Mutating an antibody Fv against a bacterial mRNA interferase toxin

The target is the motility quorum-sensing regulator, a GCU-specific mRNA interferase toxin: MEKNTPHCKLADVQGLARVGKIRITKSAVIGAAALGFGPAAIVETLMSLDRRDFRKSMTTYADHRVWQDVYCAATEAGMVYLKLTVVDDVLVVSFKEL

The starting binder is an antibody Fv: VH: QVQLQESGPGLVKPSETLSLTCTVSGFSVKWLSWHWVRQAPGKGLEWLGVIREAGKTKYNTPFTSRLTISVDTSKNQFSLKLSSVTAADTAVYYCARLSPRLKHHWGQGTLVTVSS VL: EIVLTQSPDFQSVTPKEKVTITCRASQSVGRNLHWYQQKPDQSPKLLIKHADRLLSGIPSRFSGSGSGTDFTLTINSLEAEDAATYYCQQFQGGKATFGQGTKLEIK

The predicted pose of the binder on its target:
């Protein structure tokens, strides 16, 4: 399922990240590394997001009650697809070239 | 609080190597992306290249055979080497943090003249 | 490689008038387009990021618009201190490109 509104408010996501409540999947780390970025650039990209960068929210195949928010962000490497959710901490699920 | 400062010779002879260093204070050079940009007298800005996290580099296409950007984390510096210079390489050279995610930071620029 | 073409190259402008500068990208850059101001003998200064996000401390008379390939920088009521050269800049493929610049002078 998809929807055109964020499941989590961006300000709340950024608030959690600011206090270090953020985790990054191996897939996101690999995707960032392909663009020449380390974990710091992932966090900085998330902190720079604006609500106009939001594209969609979508459920996982495994659990239709779990929503993931998709952003397209401008970076030094070009436009980036960033997918995240909140499970106590922010979880960056994907970070890859758009 | 983050400051960048270029240093190096202001005069370089043709065919030699132009070598500049950018000293970063207030932030670790190990993280994020660090750029070199130049500006020939009376001309526009020309991006030269970048060194990113993990030491990965990208160079502007005309410079790929002559340009090396490197980082020295122990001195918190990153550097530019441009080989086989000609008078066309005379410019003000800037080191910079070009990041649409954060505030920009530029050095003050240093003029390098290529002349006999 | 993406080319950024600015228009005009040069403009002589009367204070308090509206100034419009355009930037055209040879390929879509989405909103990954940024505007700089450079005064004589100074380093460039970032004014606008992501096409239309004004940086803190930049006067509200500056604004930006556009996405994809066509972008505009607007100075709504020009002040004397706005005399400078303006550059658009983009990122793609881990590289950056600057436009050729637009020089504004006061009449």
């Amino acid at each position: 399922m998809e929807k055109n509104t964020p499941h989590c408010k961006l300000a709340d996501v950024q608030g959690l990240a600011r206090v270090g409540k953020i985790r990054i999947t191996k897939s996101a780390v690999i995707g960032a590394a392909a663009l020449g970025f380390g974990p710091a650039a992932i966090v900085e990209t998330l902190m720079s997001l604006d609500r106009r960068d939001f594209r969609k929210s979508m459920t996982t195949y495994a659990d239709h009650r779990v929503w993931q928010d998709v952003y397209c962000a401008a970076t030094e490497a070009g436009m980036v697809y960033l997918k995240l959710t909140v499970v106590d901490d922010v979880l960056v699920v994907s970070f890859k070239e758009l | 609080q983050v400051q960048l400062q270029e240093s190096g010779p202001g005069l370089v002879k043709p065919s030699e190597t132009l070598s500049l260093t950018c000293t970063v204070s207030g932030f670790s050079v190990k993280w994020l992306s660090w750029h070199w940009v130049r500006q020939a007298p009376g001309k526009g800005l020309e991006w030269l290249g970048v060194i990113r996290e993990a030491g990965k580099t990208k160079y502007n296409t005309p410079f790929t055979s002559r340009l090396t950007i490197s980082v020295d984390t122990s001195k918190n510096q990153f550097s530019l080497k441009l080989s086989s210079v000609t008078a066309a390489d005379t410019a003000v050279y800037y080191c910079a943090r070009l990041s649409p995610r954060l505030k920009h930071h530029w050095g003050q620029g240093t003029l390098v003249t290529v002349s006999s | 490689e993406i080319v950024l073409t600015q228009s005009p190259d040069f403009q002589s402008v009367t204070p308090k008038e509206k100034v419009t500068i355009t930037c055209r990208a040879s390929q879509s850059v989405g909103r990954n387009l940024h505007w700089y101001q450079q005064k004589p003998d100074q380093s460039p200064k970032l004014l606008i990021k992501h096409a239309d996000r004004l940086l803190s401390g930049i006067p509200s008379r500056f604004s930006g618009s556009g996405s994809g390939t066509d972008f505009t920088l607007t100075i709504n009521s020009l002040e004397a201190e706005d005399a400078a050269t303006y550059y658009c800049q983009q990122f793609q493929g881990g590289k950056a490109t600057f436009g050729q610049g637009t020089k504004l002078e006061i009449k």

On the target, the site takes in a loop around Gly38, a helix bearing Glu44 and Ser48, a charged patch of Asp50, Arg52 and Asp53, and the stretch from Ala74 to Met79. Binder residues are marked VH or VL and numbered sequentially along each chain; unmarked residues belong to the target. All structures and effects described here come from computation, not from experiment.

Mutant 1 changes VH leucine 32 to tyrosine and VH arginines 52 and 101 to lysine. The leucine lies against Glu44, VH Arg52 hydrogen-bonds to the Leu35 backbone, and VH Arg101 touches Thr45 and Ser48 and forms a salt bridge with Glu76. The predicted effect on binding, relative to the start, is negative. No reliable model of the complex emerges to explain why, and the starting design stays.

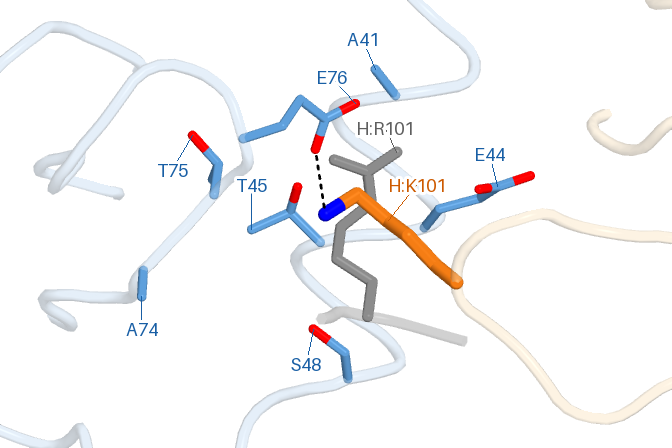
VH arginine 101 (gray, old) to lysine (orange, new), with target residues including Thr45, Ser48 and Glu76 in blue. These views use one predicted model apiece and draw its polar contacts as dashes; some don't hold up in repeat predictions, and the text doesn't count them.

Mutant 2 changes VH leucine 98, which grazes Glu76, and VH arginine 101, which pairs with it, both to tyrosine. The binder is now predicted to bind far more readily, and this becomes the best design so far. VH Tyr98 rests on Glu76, VH Tyr101 covers Glu44, Met47 and Ser48, and VH Glu53 gains hydrogen bonds to the Ala40 and Ala41 backbone. A closer fit along the helix probably outweighs the lost salt bridge, though neither mutation can be credited alone.

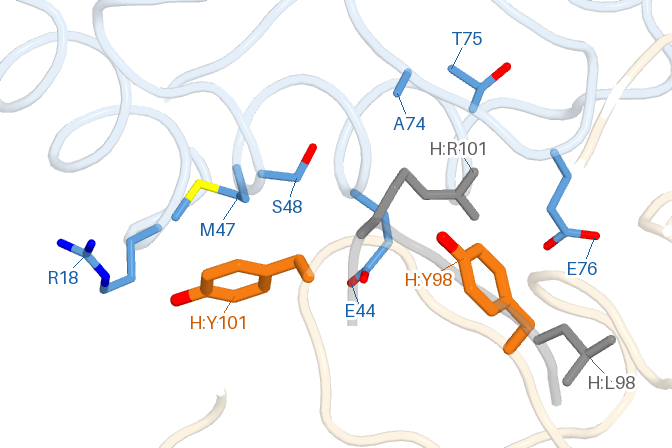
VH arginine 101 and leucine 98 to tyrosine, with Glu44, Met47, Ser48 and Glu76.

Mutant 3 changes VH valine 29 to isoleucine, VH arginine 52 to phenylalanine and VL glycine 30 to tyrosine. Only the arginine has lasting contacts, now lying on Gly36 and Phe37 and pairing with Glu76. Carrying these mutations, the binder is improved in predicted binding, and all three are kept. VH Phe52 retains the loop packing, VL Tyr30 reaches Met79, and VH Ile29 makes no steady contact. New hydrogen bonds reach the backbone of Ala34, Gly36 and Ala77, suggesting that both target loops are better seated.

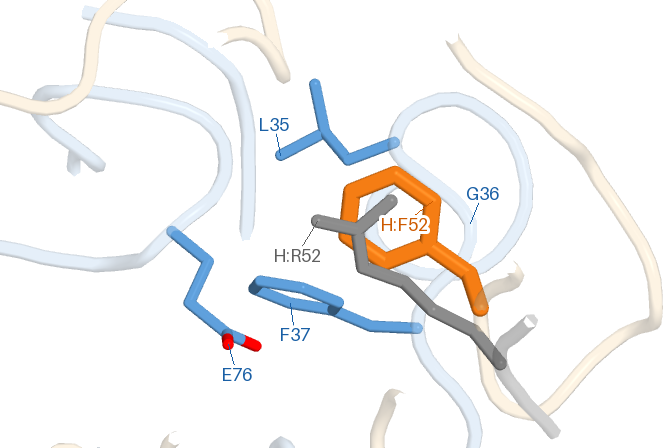
VH arginine 52 to phenylalanine, with Gly36, Phe37 and Glu76.

Mutant 4 changes VH glutamate 53 to aspartate and VL glycine 94 to glutamate. VH Glu53 hydrogen-bonds to the backbone of Gly38, Ala40 and Ala41, and VL Gly94 to that of Ala77. The computed effect on binding is negative, and the pair is dropped. Of these bonds only the one to Gly38 survives. Aspartate is probably too short to reach the start of the helix, where exposed backbone amides suit a carboxylate, although the loss at Ala77 may contribute.

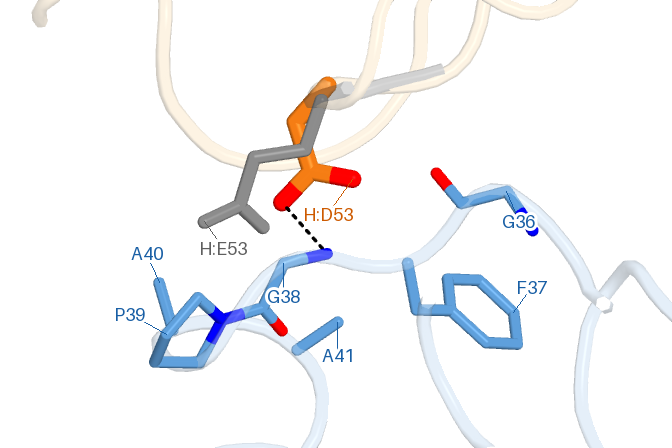
VH glutamate 53 to aspartate, with Gly38, Ala40 and Ala41.

Mutant 5 changes VH tyrosine 98, which rests on Glu76, to lysine, and VH leucine 102, which touches Glu44 and bonds to it through the backbone, to tyrosine. The binder is expected to bind about as before, so neither is kept. VH Lys98 hardly reaches Glu76, and VH Tyr102 keeps the packing without the bond. A new hydrogen bond from the VH Ser99 backbone to Glu76 may compensate.

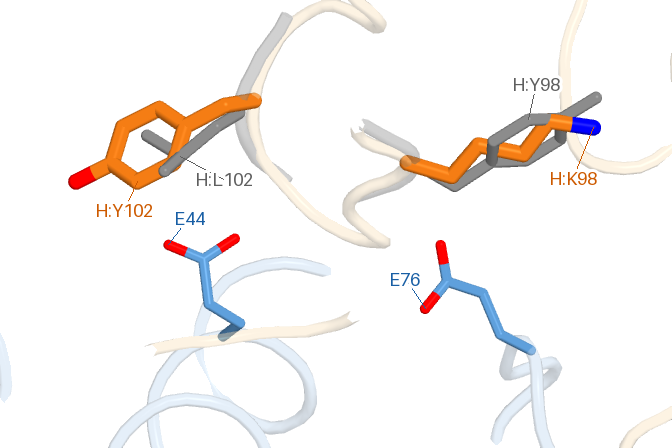
VH leucine 102 to tyrosine and VH tyrosine 98 to lysine, with Glu44 and Glu76.

Mutant 6 changes VH tyrosine 101, which covers Glu44, Met47 and Ser48, to leucine. Carrying it, the binder is essentially unchanged in predicted binding, and tyrosine stays. Leucine covers the same residues, so an aromatic ring seems unnecessary here.

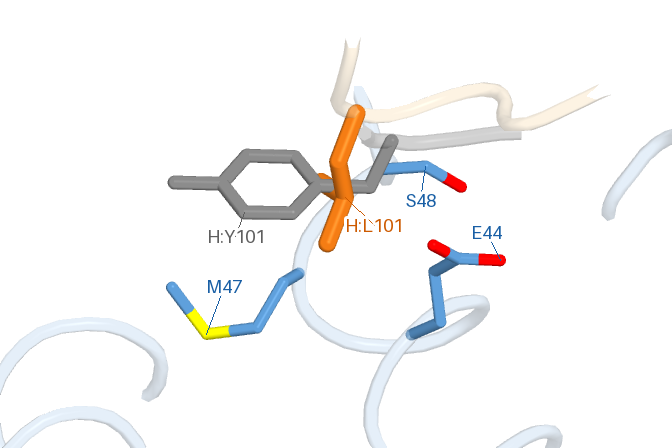
VH tyrosine 101 to leucine, with Glu44, Met47 and Ser48.

Mutant 7 changes the same VH tyrosine 101 to aspartate, and VL tyrosine 30, which lies on Met79, to methionine. The modelled effect on binding is neutral, and neither is adopted. VH Asp101 only brushes Ser48, while VL Met30 touches both Met79 and the target's Leu98. Either added packing elsewhere offsets the loss, or the helix contacts of VH position 101 matter less than they appear to.

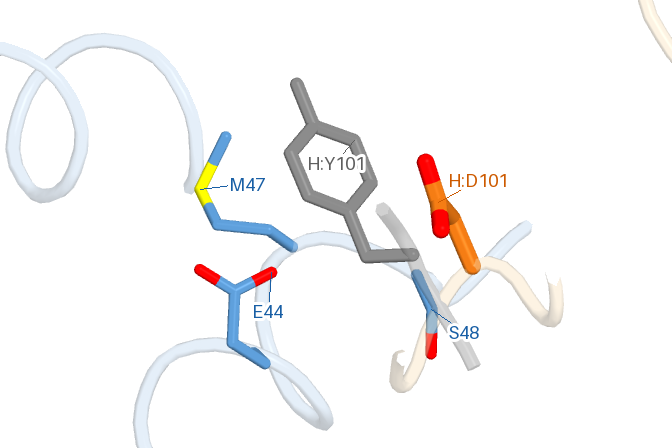
VH tyrosine 101 to aspartate, with Glu44, Met47 and Ser48.

Mutant 8 changes VH serine 33 to glycine, VH proline 100 to arginine and VL arginine 53 to asparagine. The serine hydrogen-bonds to Glu76, the proline touches Glu44, and VL Arg53 bonds to the Ser48 backbone and pairs with Asp50. The binder is now predicted to bind less readily, and the set is discarded. VH Arg100 forms salt bridges with Glu44 and Glu76, but the Asp50 pairing goes, and VH Leu32 and VH Glu53 let go of Ala40. The new charge pairs apparently fail to repay those losses.

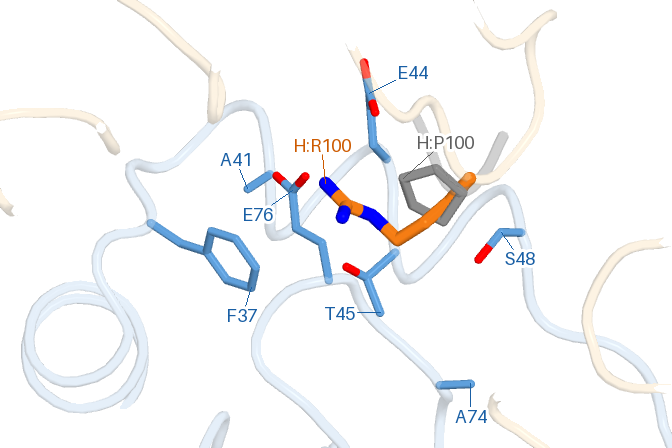
VH proline 100 to arginine, with Glu44, Thr45 and Glu76.

Mutant 9 changes VH phenylalanine 52 to glutamine, and VH serine 99 and VL arginine 53 to tyrosine. The phenylalanine lies on Gly36 and Phe37, the serine hydrogen-bonds to Glu44, and the arginine holds Ser48 and Asp50. Carrying these, the binder is greatly impaired in predicted binding, and none is kept. VH Gln52 bonds to the Leu35 backbone but leaves Phe37, and its neighbors lose their bonds to Ala34 and Gly36. VH Tyr99 touches Glu44 without a hydrogen bond, and VL Tyr53 scarcely meets Asp50. A loosened hold on the Gly36 loop is one plausible cause.

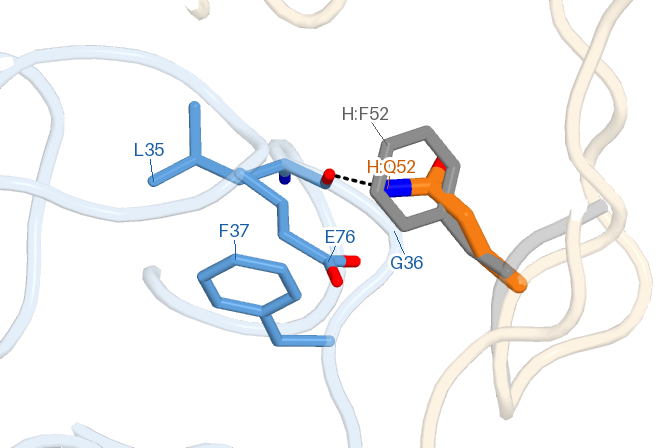
VH phenylalanine 52 to glutamine, with Leu35, Gly36 and Phe37.

Mutant 10 changes VH tryptophan 31 to methionine, VL arginine 53 to serine and VL glycine 94 to lysine. The old residues touch Ala40, the Ser48 and Asp50 pair, and Ala77, respectively. The predicted effect on binding is neutral, and the best design so far stands. VH Met31 still meets Ala40. Both VL positions lose their bonds, but VL Phe91 and VL Gln92 gain others to the Gly78 and Met79 backbone, which may balance the loss.

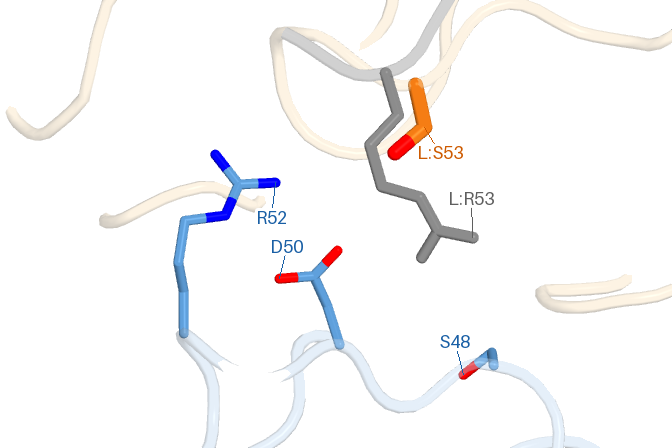
VL arginine 53 to serine, with the target's Ser48, Asp50 and Arg52.

Mutant 11 changes VL glycine 93, whose backbone bonds to that of Ala77, to arginine. The binder is expected to bind much as before, and glycine stays. The bond persists and the new side chain finds no steady partner, which suggests that this position works through its main chain.

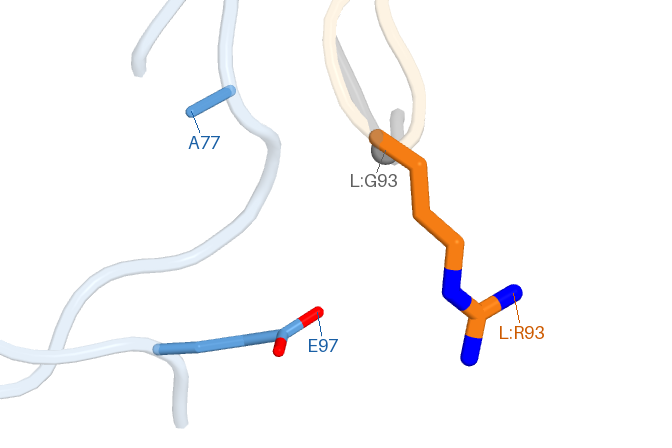
VL glycine 93 to arginine, with Ala77 and Glu97.

Mutant 12 changes VH alanine 54, whose backbone bonds to that of Gly36, to leucine. Carrying it, the binder is improved in predicted binding and becomes the best design so far. VH Leu54 keeps the bond and spreads over Ala33, Gly36, Phe37 and Gly38. Glycines leave a loop's backbone exposed, and the larger nonpolar side chain probably helps by burying that surface.

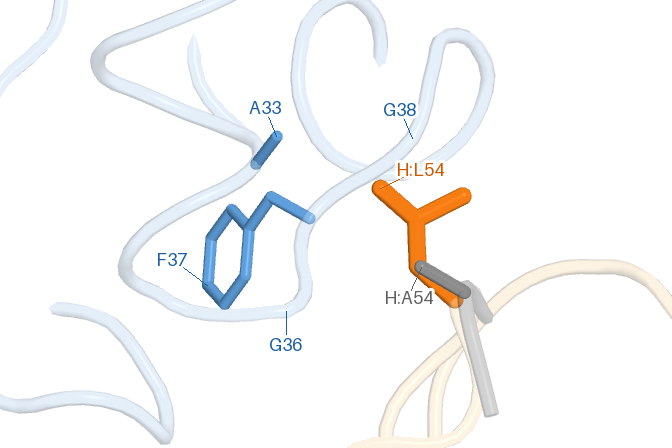
VH alanine 54 to leucine, with Ala33, Gly36, Phe37 and Gly38.

Mutant 13 changes VH serine 33, now only just touching Glu76, to tyrosine. The computed effect on binding is negative, so serine stays. The ring contacts Phe37, Ala41 and Glu76, yet VL Gly93 loses its bond to Ala77. Bulk at this central position may shift the partners out of their best fit.

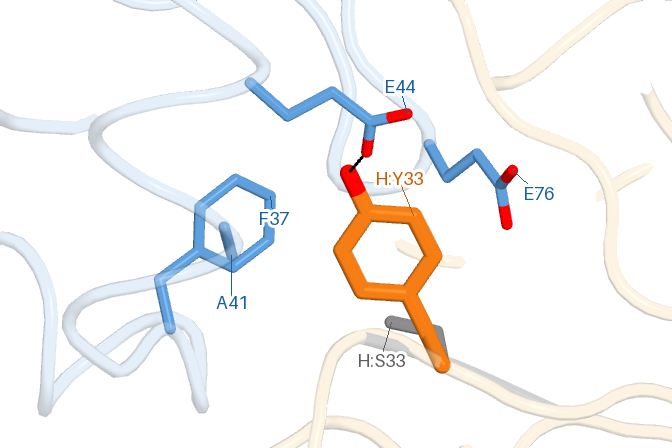
VH serine 33 to tyrosine, with Phe37, Ala41, Glu44 and Glu76.

Mutant 14 changes VL arginine 53, paired with Asp50 but close to the target's Arg52, to tyrosine. The binder is predicted to bind about as before, and arginine stays. VL Tyr53 makes no lasting contact, so relief of charge repulsion may cancel the lost salt bridge. By inference, the large loss in mutant 9 arises mainly from its VH mutations.

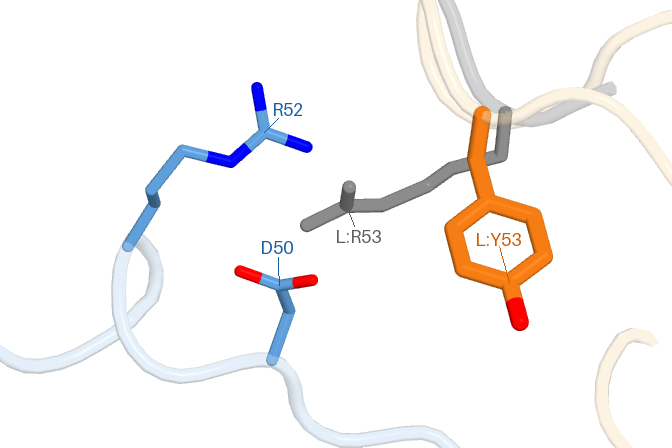
VL arginine 53 to tyrosine, with the target's Asp50 and Arg52.

Mutant 15 changes VH phenylalanine 52 to tyrosine and VH tyrosine 98 to phenylalanine. Both old rings now press on Glu76, the former also on Gly36 and Phe37. Carrying this exchange, the binder is impaired in modelled binding, and it is dropped. VH Tyr52 trades Glu76 for Ala77, and VH Phe98 only skims Glu76. Looser packing around that glutamate is a likely reason, though the two mutations cannot be separated.

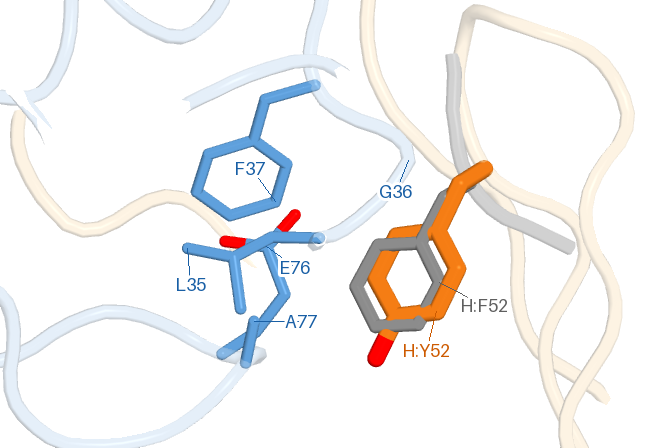
VH phenylalanine 52 to tyrosine, with Gly36, Phe37, Glu76 and Ala77.

Mutant 16 changes VH leucine 54, which covers the Gly36 loop, to glycine, and VL arginine 31, which lies against the target's Arg52 and bonds to its backbone, to aspartate. The predicted effect on binding is strongly negative, and both are rejected. The modelled complex is too uncertain to show contacts. Losing the leucine's packing would fit mutant 12, but the charge reversal may also matter.

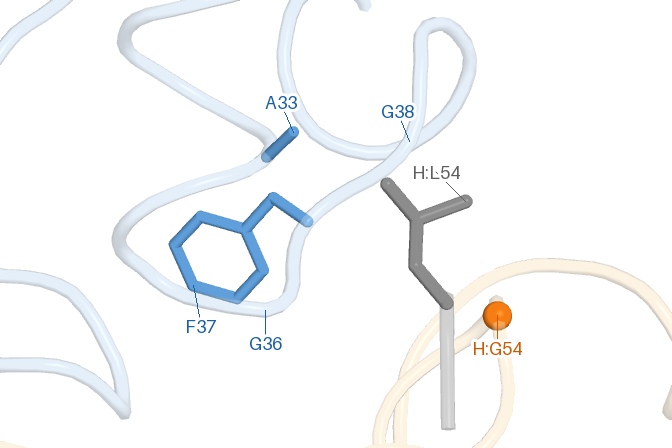
VH leucine 54 to glycine, with Ala33, Gly36, Phe37 and Gly38.

The best design overall is mutant 12, confidently modelled and predicted to bind far better than the start. It carries VH Ile29, VH Phe52, VH Leu54, VH Tyr98, VH Tyr101 and VL Tyr30: VH: QVQLQESGPGLVKPSETLSLTCTVSGFSIKWLSWHWVRQAPGKGLEWLGVIFELGKTKYNTPFTSRLTISVDTSKNQFSLKLSSVTAADTAVYYCARYSPYLKHHWGQGTLVTVSS VL: EIVLTQSPDFQSVTPKEKVTITCRASQSVYRNLHWYQQKPDQSPKLLIKHADRLLSGIPSRFSGSGSGTDFTLTINSLEAEDAATYYCQQFQGGKATFGQGTKLEIK

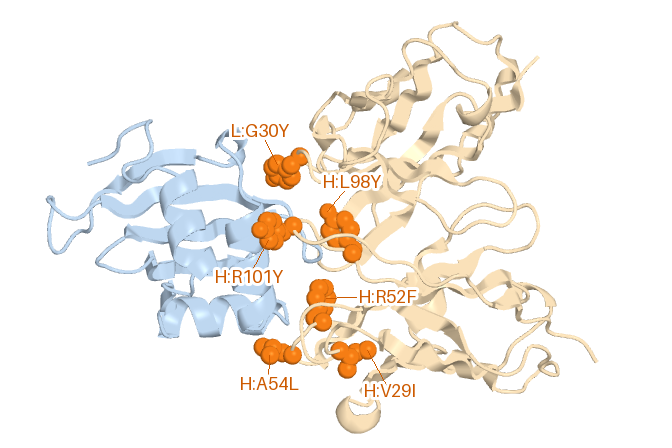
The final complex, with the target pale blue, the binder pale orange and the side chains that differ from the start as orange spheres.

The predictions favor nonpolar cover for the target's Gly36 loop, from phenylalanine at VH 52 and leucine at VH 54, the latter being the only gain traced to a single mutation. Between them they favor a glutamate at VH 53, long enough to reach the Ala40 and Ala41 backbone. The favored design also surrounds Glu76 with VH Phe52, VH Tyr98 and VL Phe91, and offers hydrogen bonds from VH His35 to Glu76 and from VH Ser99 to Glu44.

VH 101, VL 53 and VL 93 each tolerate a substitution, and either tyrosine or methionine at VL 30 can cover Met79. The predictions disfavor a bulky ring at VH 33, combinations that shorten VH 53 or strip nonpolar surface from VH 52 or VH 54, and new salt bridges gained at the expense of the existing fit.